Q: What gives this site its character?

A: A phenylalanine on a helix, with charged side chains all around it. The target is a tetratricopeptide repeat protein from Bacteroidota, perhaps one domain of it, and the binder is a nanobody.

Target sequence: MGTKIQEYMASFDLSRAFRQFQKAEKAFNNDQTDSAVNHLEKGLNLVAKSIDHISNAVDDAFENAAGKFEKGNEELQKSIDAFADGNDESAERHYEKALDLFDEALELVE

Starting binder sequence: QVQLVESGGGLVQAGGSLRLSCAASRRLPIRATVAWFRQAPGKEREFVAKIFWVDGDTTYGDSVKGRFTISRDNAEYLVYLQMDSLKPEDTAVYYCAALERFANSNSAEEYKYWGQGTQVTVSS

Computed backbone of the complex, before any changes:
Amino acid sequence: MGTKIQEYMASFDLSRAFRQFQKAEKAFNNDQTDSAVNHLEKGLNLVAKSIDHISNAVDDAFENAAGKFEKGNEELQKSIDAFADGNDESAERHYEKALDLFDEALELVE
Amino acid sequence: QVQLVESGGGLVQAGGSLRLSCAASRRLPIRATVAWFRQAPGKEREFVAKIFWVDGDTTYGDSVKGRFTISRDNAEYLVYLQMDSLKPEDTAVYYCAALERFANSNSAEEYKYWGQGTQVTVSS
Repeated sequence: MGTKIQEYMASFDLSRAFRQFQKAEKAFNNDQTDSAVNHLEKGLNLVAKSIDHISNAVDDAFENAAGKFEKGNEELQKSIDAFADGNDESAERHYEKALDLFDEALELVE
Repeated sequence: QVQLVESGGGLVQAGGSLRLSCAASRRLPIRATVAWFRQAPGKEREFVAKIFWVDGDTTYGDSVKGRFTISRDNAEYLVYLQMDSLKPEDTAVYYCAALERFANSNSAEEYKYWGQGTQVTVSS
């Protein structure tokens, strides 16, 4: 598979991940915590899939971003765990940090 | 902070078209929402349209649906409002607004950054 196709696949999976985060925020604002967590987990998996595609890319900017995507997913997992523990304040802080890391990673590849 | 600059306003005859542009002073984050609002003299600010930066998904106010189209230019960080089939009741100051998060509603109070506005006048 060509490296440009790998970069395109990574971009597609990331856009889908952010759509899941949008759905999670909407569910959270409607007090639908189980639905929100489900969307966070789907987004986490899509980011992980994008990291796999980035590792196959020839573009060094995507390689430099991989570490930030990984750290973002670590924070997102902490958010998911905090929701499960009923600690909504901690969950929100970890979620915001995860999304900031994802945005920083995207800035590196733009 | 983010500065927004609208352009493209002016005087147009009923049935005509205009295209407004909104340029951001810096890169917007991927989960940003950009919207157009308008305010006619003596009226409350009215939601016109919004677009989610991440995927270009759009929402329109009932009064403009089918006549106006919001769009984006990913390469230039620009948002457009194409206004077709203009009516005198479309006369207003049009404002570009942005939120560095996904917007949850069409309420003007949700948006943090605002342009100075551009006048659109539709004559009979």

Q: How does the starting binder meet that phenylalanine?

A: It is the target's F18, and the binder's I30 (CDR1) and V54 (CDR2) pack on it in the model. Nearby, the binder's R27, R31 and R101 pair with the target's acids E25, E96, D103 and E110, while D55 pairs with the target's basic R19. The binder's F102 (CDR3) lies on the target's F21, Q22 and E25. Numbers run sequentially along each chain, not by an antibody scheme. Structures and effects alike are computed, not measured by experiment. Each mutant is compared with the reference, the best design so far.

## Mutant 1: F52→E

Q: F52, in the binder's CDR2, packs on the target's Q22. How does F52→E alter the way the binder recognises the target?

A: Recognition is predicted to improve, and E52 joins the reference. E52 forms a salt bridge with the target's R19 and a hydrogen bond to Q22. The likely reason is charge: an acid suits a basic neighbour.

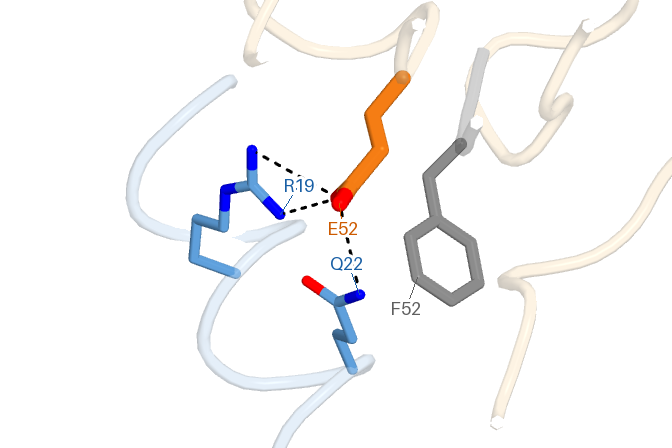
F52→E beside the target's R19 and Q22, with the old side chain gray, the new one orange and the target's residues blue. Each close-up shows one of several predicted models, with close polar atoms joined by dashes; the discussion ignores those that don't recur across predictions.

## Mutant 2: I30→K, V54→I

Q: I30 (CDR1) packs on the target's F18 and L106, and its backbone hydrogen bonds to D103. V54 (CDR2) also packs on F18. Kindly let me know what you would expect I30→K with V54→I to do to the strength of binding, if anything.

A: Probably weaken it, and by a lot, on the prediction. The reference stays. The model finds no dependable placement, so there are no new contacts to read. Lysine's charge probably sits poorly in a greasy spot, though the two swaps are not separated.

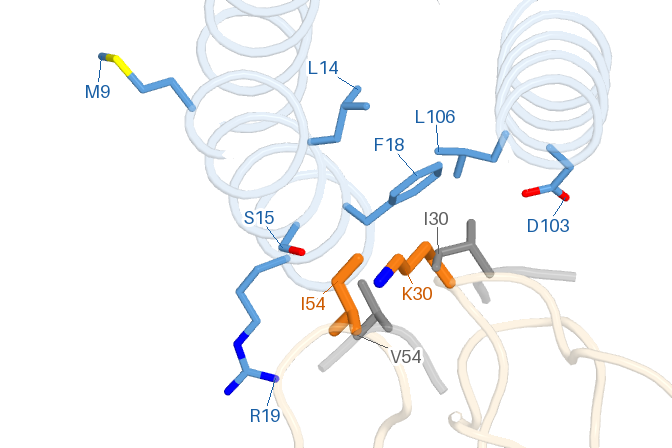
I30→K and V54→I near the target's F18, R19, D103 and L106.

## Mutant 3: P29→T, R101→S

Q: P29 (CDR1) only grazes the target's D103, while R101 (CDR3) holds a salt bridge with E96. May I ask you to tell me whether the P29→T, R101→S variant binds the target less or more avidly than the reference?

A: Far less avidly, by prediction, so the reference is kept. No trustworthy pose emerges. Serine carries no charge and cannot replace the salt bridge to E96, which may be the main loss, but P29→T could contribute.

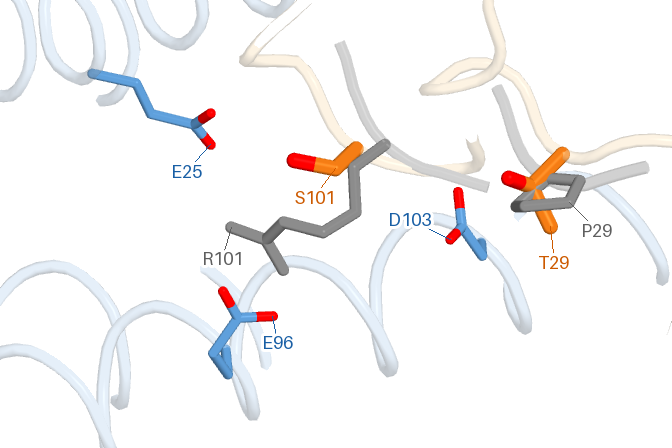
P29→T and R101→S near the target's E25, E96 and D103.

## Mutant 4: I30→L

Q: I30 still packs on the target's F18 and L106, with its backbone bonded to D103. Would I30→L, on its own, strengthen how the binder grips the target?

A: No, it is predicted to weaken the grip severely, and I30 remains. The pose cannot be trusted. The contacts do not explain this: leucine is as greasy as isoleucine and the same size, differing only in shape.

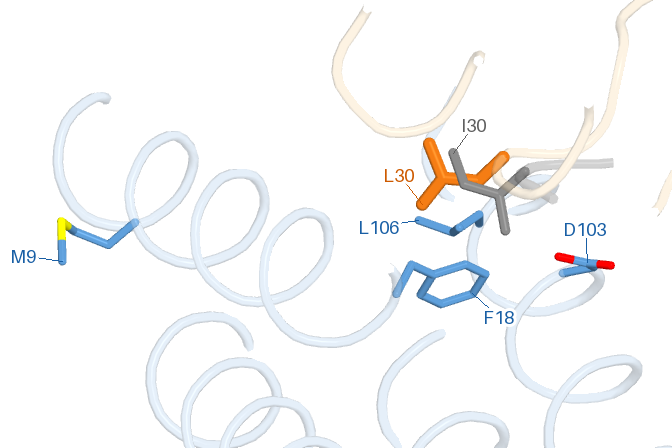
I30→L near the target's M9, F18, D103 and L106.

## Mutant 5: E52→K, W53→V, V54→I

Q: All three sit in CDR2. E52 engages the target's R19 and Q22, W53 has no steady contact, and V54 packs on F18. Does this trio of swaps make the binder–target association less stable?

A: Yes, the association is predicted to become much less stable, and the reference is unchanged. The model offers no reliable interface. K52 would place positive charge near the target's R19, a plausible source of repulsion, but the trio cannot be untangled.

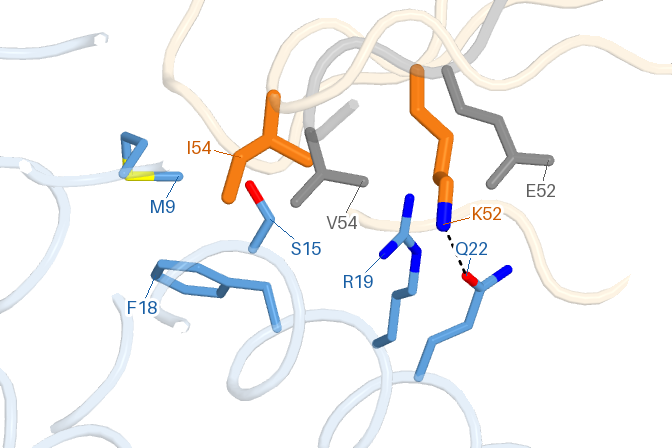
E52→K and V54→I near the target's F18, R19 and Q22.

## Mutant 6: I30→L, A32→G, V54→L

Q: I30 packs on the target's F18 and L106 and bonds to D103 through its backbone. A32 (CDR1) has no steady contact, and V54 packs on F18. I'm planning to introduce I30→L, A32→G and V54→L. What happens to binding?

A: Binding is predicted to decrease sharply, so none of the three is kept. Again the modelled position is unreliable. I30→L already fails alone, which may be enough to account for the result; what the other two add is unknown.

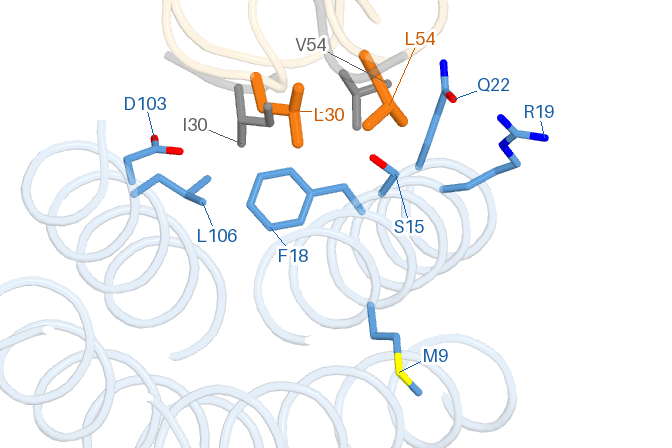
I30→L and V54→L near the target's F18, R19, D103 and L106.

## Mutant 7: R27→Y, D57→W, F102→S

Q: R27 (CDR1) forms salt bridges with the target's D103 and E110 and packs on E107 and E110. D57 (CDR2) grazes R19, and F102 packs on F21, Q22 and E25. How does swapping all three alter the way the binder recognises the target?

A: Recognition is predicted to worsen greatly, and the reference holds. No believable pose results. Serine is too small to cover what F102 covers, a likely part of the loss, although R27's charge disappears as well.

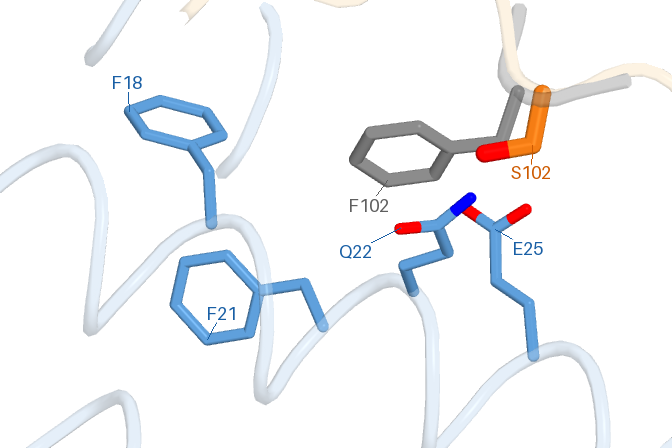
F102→S, laid onto the earlier design's pose, near the target's F18, F21, Q22 and E25.

## Mutant 8: R27→N, I30→R, F102→H

Q: R27 pairs with the target's D103 and E110, I30 packs on F18 and L106, and F102 packs on F21, Q22 and E25. Kindly let me know what you would expect R27→N, I30→R and F102→H to do to the strength of binding, if anything.

A: Probably weaken it a great deal, according to the model, so the reference stands. The binder's placement is left uncertain. R30 would bring charge to a greasy spot, one likely fault among three changes at contact positions.

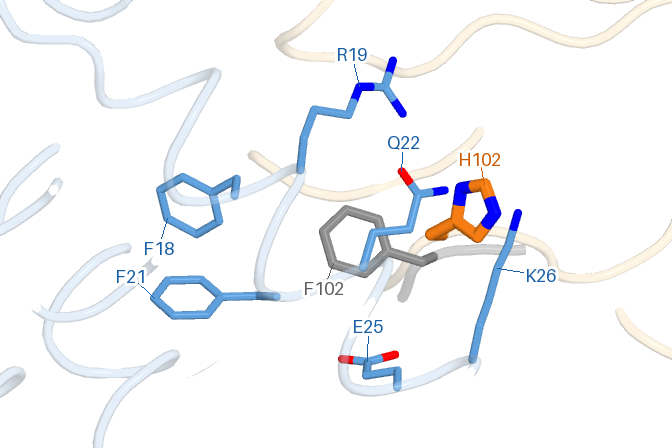
F102→H, laid onto the earlier design's pose, near the target's F21, Q22, E25 and K26.

## Mutant 9: R27→H, W53→L, F102→Y

Q: R27 pairs with the target's D103 and E110, W53 has no steady contact, and F102 packs on F21, Q22 and E25. May I ask you to tell me whether this triple variant binds the target less or more avidly than the reference?

A: Far less avidly, the prediction says, and the reference is retained. No firm pose is available. Histidine is mostly uncharged at neutral pH, so it may be a poor stand-in for R27, but the share of each swap is unknown.

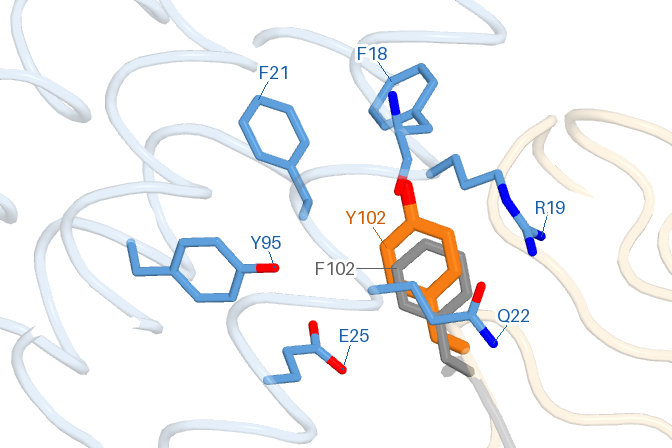
F102→Y near the target's F18, F21, Q22 and E25.

## Mutant 10: R31→G

Q: R31 (CDR1) forms salt bridges with the target's E25 and E96 and packs on L99. Would R31→G strengthen how the binder grips the target?

A: No, it is predicted to weaken the grip drastically, and R31 stays. The model no longer places the binder with confidence. Glycine has no side chain with which to pair or pack, and here the swap stands alone.

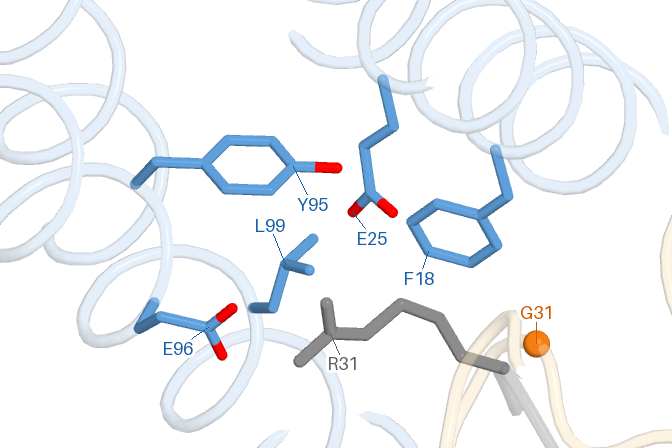
R31→G near the target's E25, Y95, E96 and L99.

## Mutant 11: I30→F, F102→W

Q: I30 packs on the target's F18 and L106, with a backbone bond to D103, and F102 packs on F21, Q22 and E25. Does the pair I30→F and F102→W make the binder–target association less stable?

A: No, the association is predicted to become more stable, and both swaps enter the reference. F30 keeps I30's contacts and adds L99 and the side of D103. W102 covers the same three residues as before, and D57 gains a salt bridge with R19. Larger aromatic rings probably cover more surface, but the credit is shared.

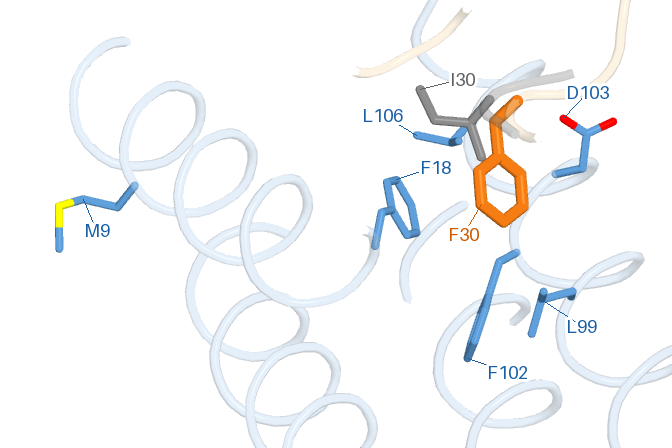
I30→F near the target's F18, L99, D103 and L106.

## Mutant 12: R27→Q, F30→L, R31→N

Q: R27 pairs with the target's D103 and E110. F30 packs on F18, L99, D103 and L106. R31 pairs with E25 and E96 and packs on L99. I'm planning to introduce all three CDR1 swaps. What happens to binding?

A: Binding is predicted to fall steeply, so the reference is untouched. No pose can be relied on. Glutamine and asparagine are uncharged and cannot restore the arginines' salt bridges, a likely cause alongside the loss of F30's ring.

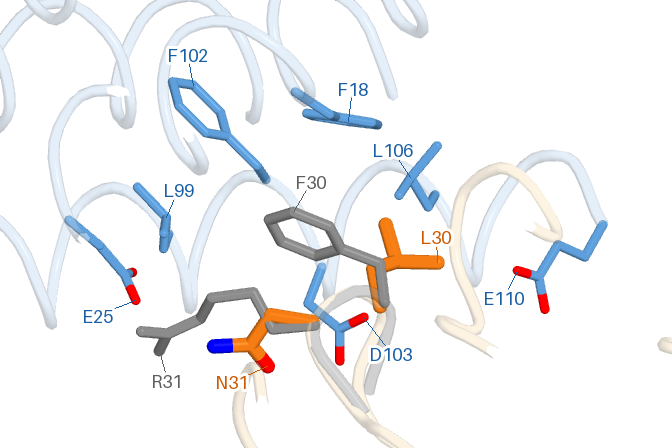
F30→L and R31→N, laid onto the earlier design's pose, near the target's F18, E25, L99 and D103.

## Mutant 13: G56→D, A108→E

Q: Neither G56 (CDR2) nor A108 (CDR3) has a steady contact with the target. How does G56→D with A108→E alter the way the binder recognises it?

A: Recognition is predicted to be essentially unchanged, and the reference stays as it is. D56 and E108 make no steady contact either, which fits the flat result.

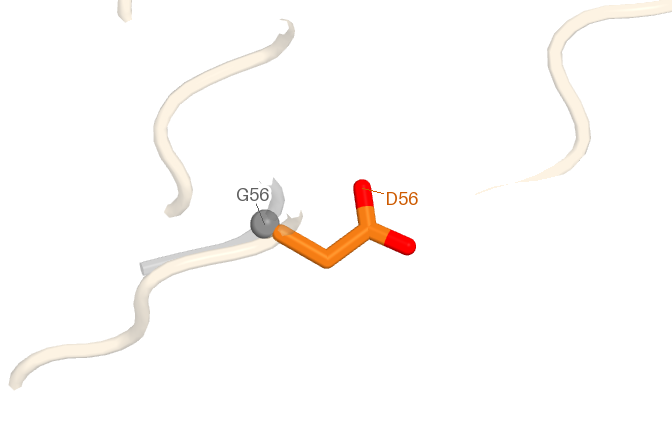
G56→D, with no target residue close enough to be drawn.

## Mutant 14: R31→Y, W102→F, N104→A

Q: R31 pairs with the target's E25 and E96 and packs on L99. W102 packs on F21, Q22 and E25, and N104 (CDR3) hydrogen bonds to N29. Kindly let me know what you would expect these three swaps to do to the strength of binding, if anything.

A: Probably nothing much, by prediction, and the reference is kept. Y31 still packs on L99 and hydrogen bonds to D100, F102 covers the same residues as W102, and A104 hardly reaches N29. R101 gains a salt bridge with E25, while D57 loses its own with R19. Gains and losses may simply offset.

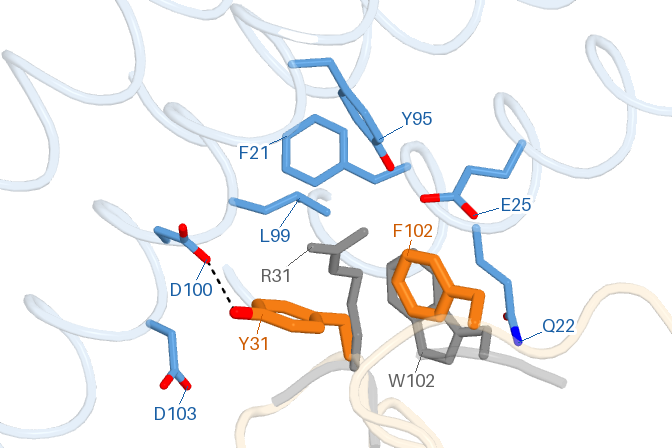
R31→Y and W102→F near the target's F21, Q22, L99 and D100.

## Mutant 15: F30→L, W53→G

Q: F30 packs on the target's F18, L99, D103 and L106, and W53 has no steady contact. May I ask you to tell me whether the F30→L, W53→G variant binds the target less or more avidly than the reference?

A: Far less avidly, on the model's account, so F30 and W53 remain. The pose is not dependable. F30 is the one with contacts to lose, and leucine lacks its aromatic ring, so that swap is the likelier culprit.

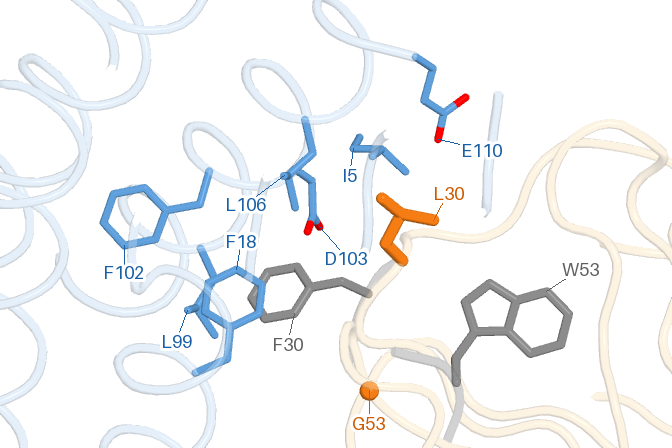
F30→L and W53→G near the target's F18, L99, D103 and L106.

## Mutant 16: P29→K, E52→I, N104→D

Q: P29 grazes the target's D103, E52 hydrogen bonds to Q22, and N104 hydrogen bonds to N29. Would P29→K, E52→I and N104→D strengthen how the binder grips the target?

A: No, they are predicted to weaken the grip, and the reference stays. K29 now packs on D103, but I52 and D104 have only slight contact with Q22 and N29, and D57 loses its salt bridge with R19. Isoleucine's side chain cannot hydrogen bond, which may be part of the cost.

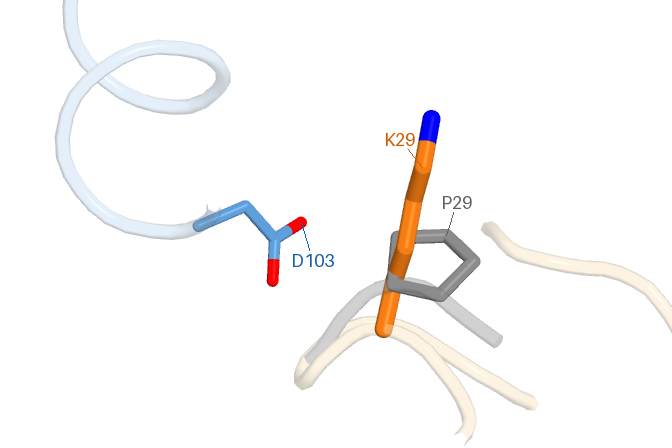
P29→K near the target's D103.

## Mutant 17: W53→G, N104→G, A108→E

Q: W53 and A108 have no steady contact, and N104 hydrogen bonds to the target's N29. Does this trio make the binder–target association less stable?

A: No, the association is predicted to become more stable, and all three swaps join the reference. The binder shifts: R31 now packs on and pairs with D103, and E52 pairs with K26. In exchange, R27 loses D103 and F30 leaves F18. G53 and G104 touch little, and E108 nothing steady. Smaller side chains may permit the shift, but no single swap can be credited.

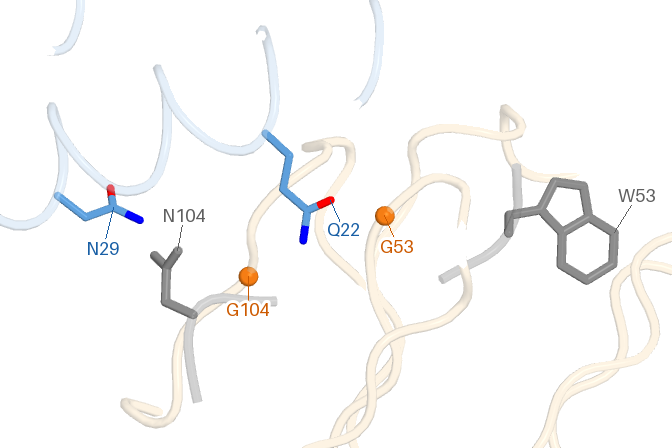
W53→G and N104→G near the target's Q22 and N29.

## Mutant 18: R31→E, E52→D, G53→R

Q: R31 packs on the target's L99 and D103 and pairs with D100 and D103. E52 pairs with K26, and G53 grazes Q22. I'm planning to introduce R31→E, E52→D and G53→R. What happens to binding?

A: Binding is predicted to drop heavily, and the reference is unchanged. No secure pose is found. E31 would set negative charge against D100 and D103, so repulsion is likely, though the other two swaps may matter.

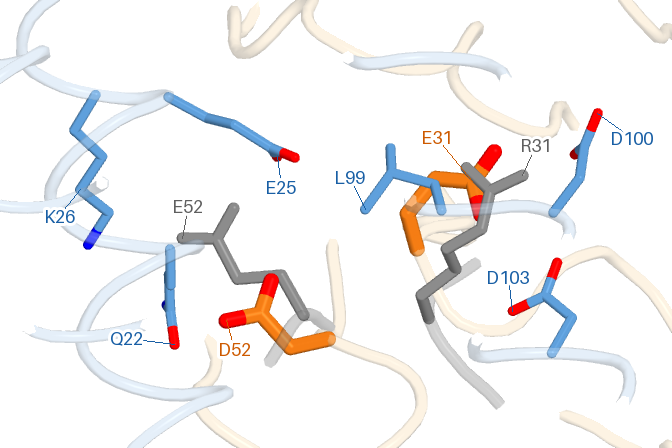
R31→E and E52→D, laid onto the earlier design's pose, near the target's K26, L99, D100 and D103.

## What the target asks for

Q: Which design ends up best?

A: Mutant 17, predicted to be far better than the start. It carries F30, E52, G53, W102, G104 and E108.

Final binder sequence: QVQLVESGGGLVQAGGSLRLSCAASRRLPFRATVAWFRQAPGKEREFVAKIEGVDGDTTYGDSVKGRFTISRDNAEYLVYLQMDSLKPEDTAVYYCAALERWAGSNSEEEYKYWGQGTQVTVSS

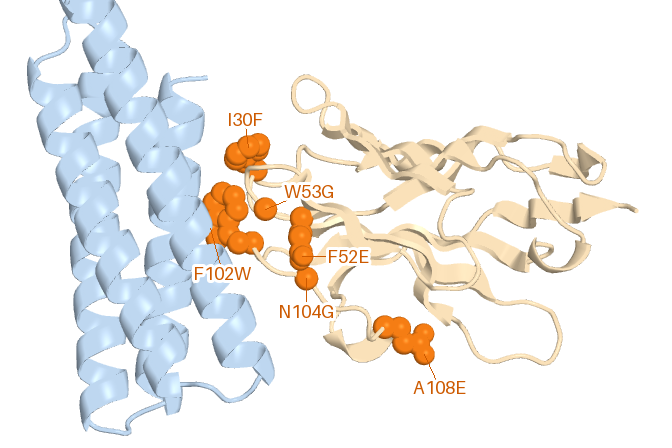
The whole final complex, target pale blue and binder pale orange, with the side chains that differ from the start as orange spheres.

Q: What does this target want from a binder?

A: The predictions favor a greasy, aromatic centre flanked by matched charges. In the final model, W102 and V54 pack on the target's F18. At 102, a large aromatic ring is favored: tryptophan and phenylalanine both serve, while serine, histidine and tyrosine appear only in failing combinations. Valine is the safe choice at 54, though its replacements are never tried alone.

At 30, phenylalanine is favored and leucine is best avoided; lysine and arginine also fail, in combinations.

Basic side chains suit the target's acids. R31 faces D100 and D103, R101 faces E96, and R27 faces E110. Glycine at 31 fails alone, yet tyrosine is tolerated in one combination, so charge there is not strictly essential. Losses at 27 and 101 always come with other swaps, so their importance is probable, not proven.

At 52, glutamate is favored, near the target's basic R19 and K26. D55 also pairs with R19. Positions 53 and 104 accept glycine in the best design, but its benefit is not isolated.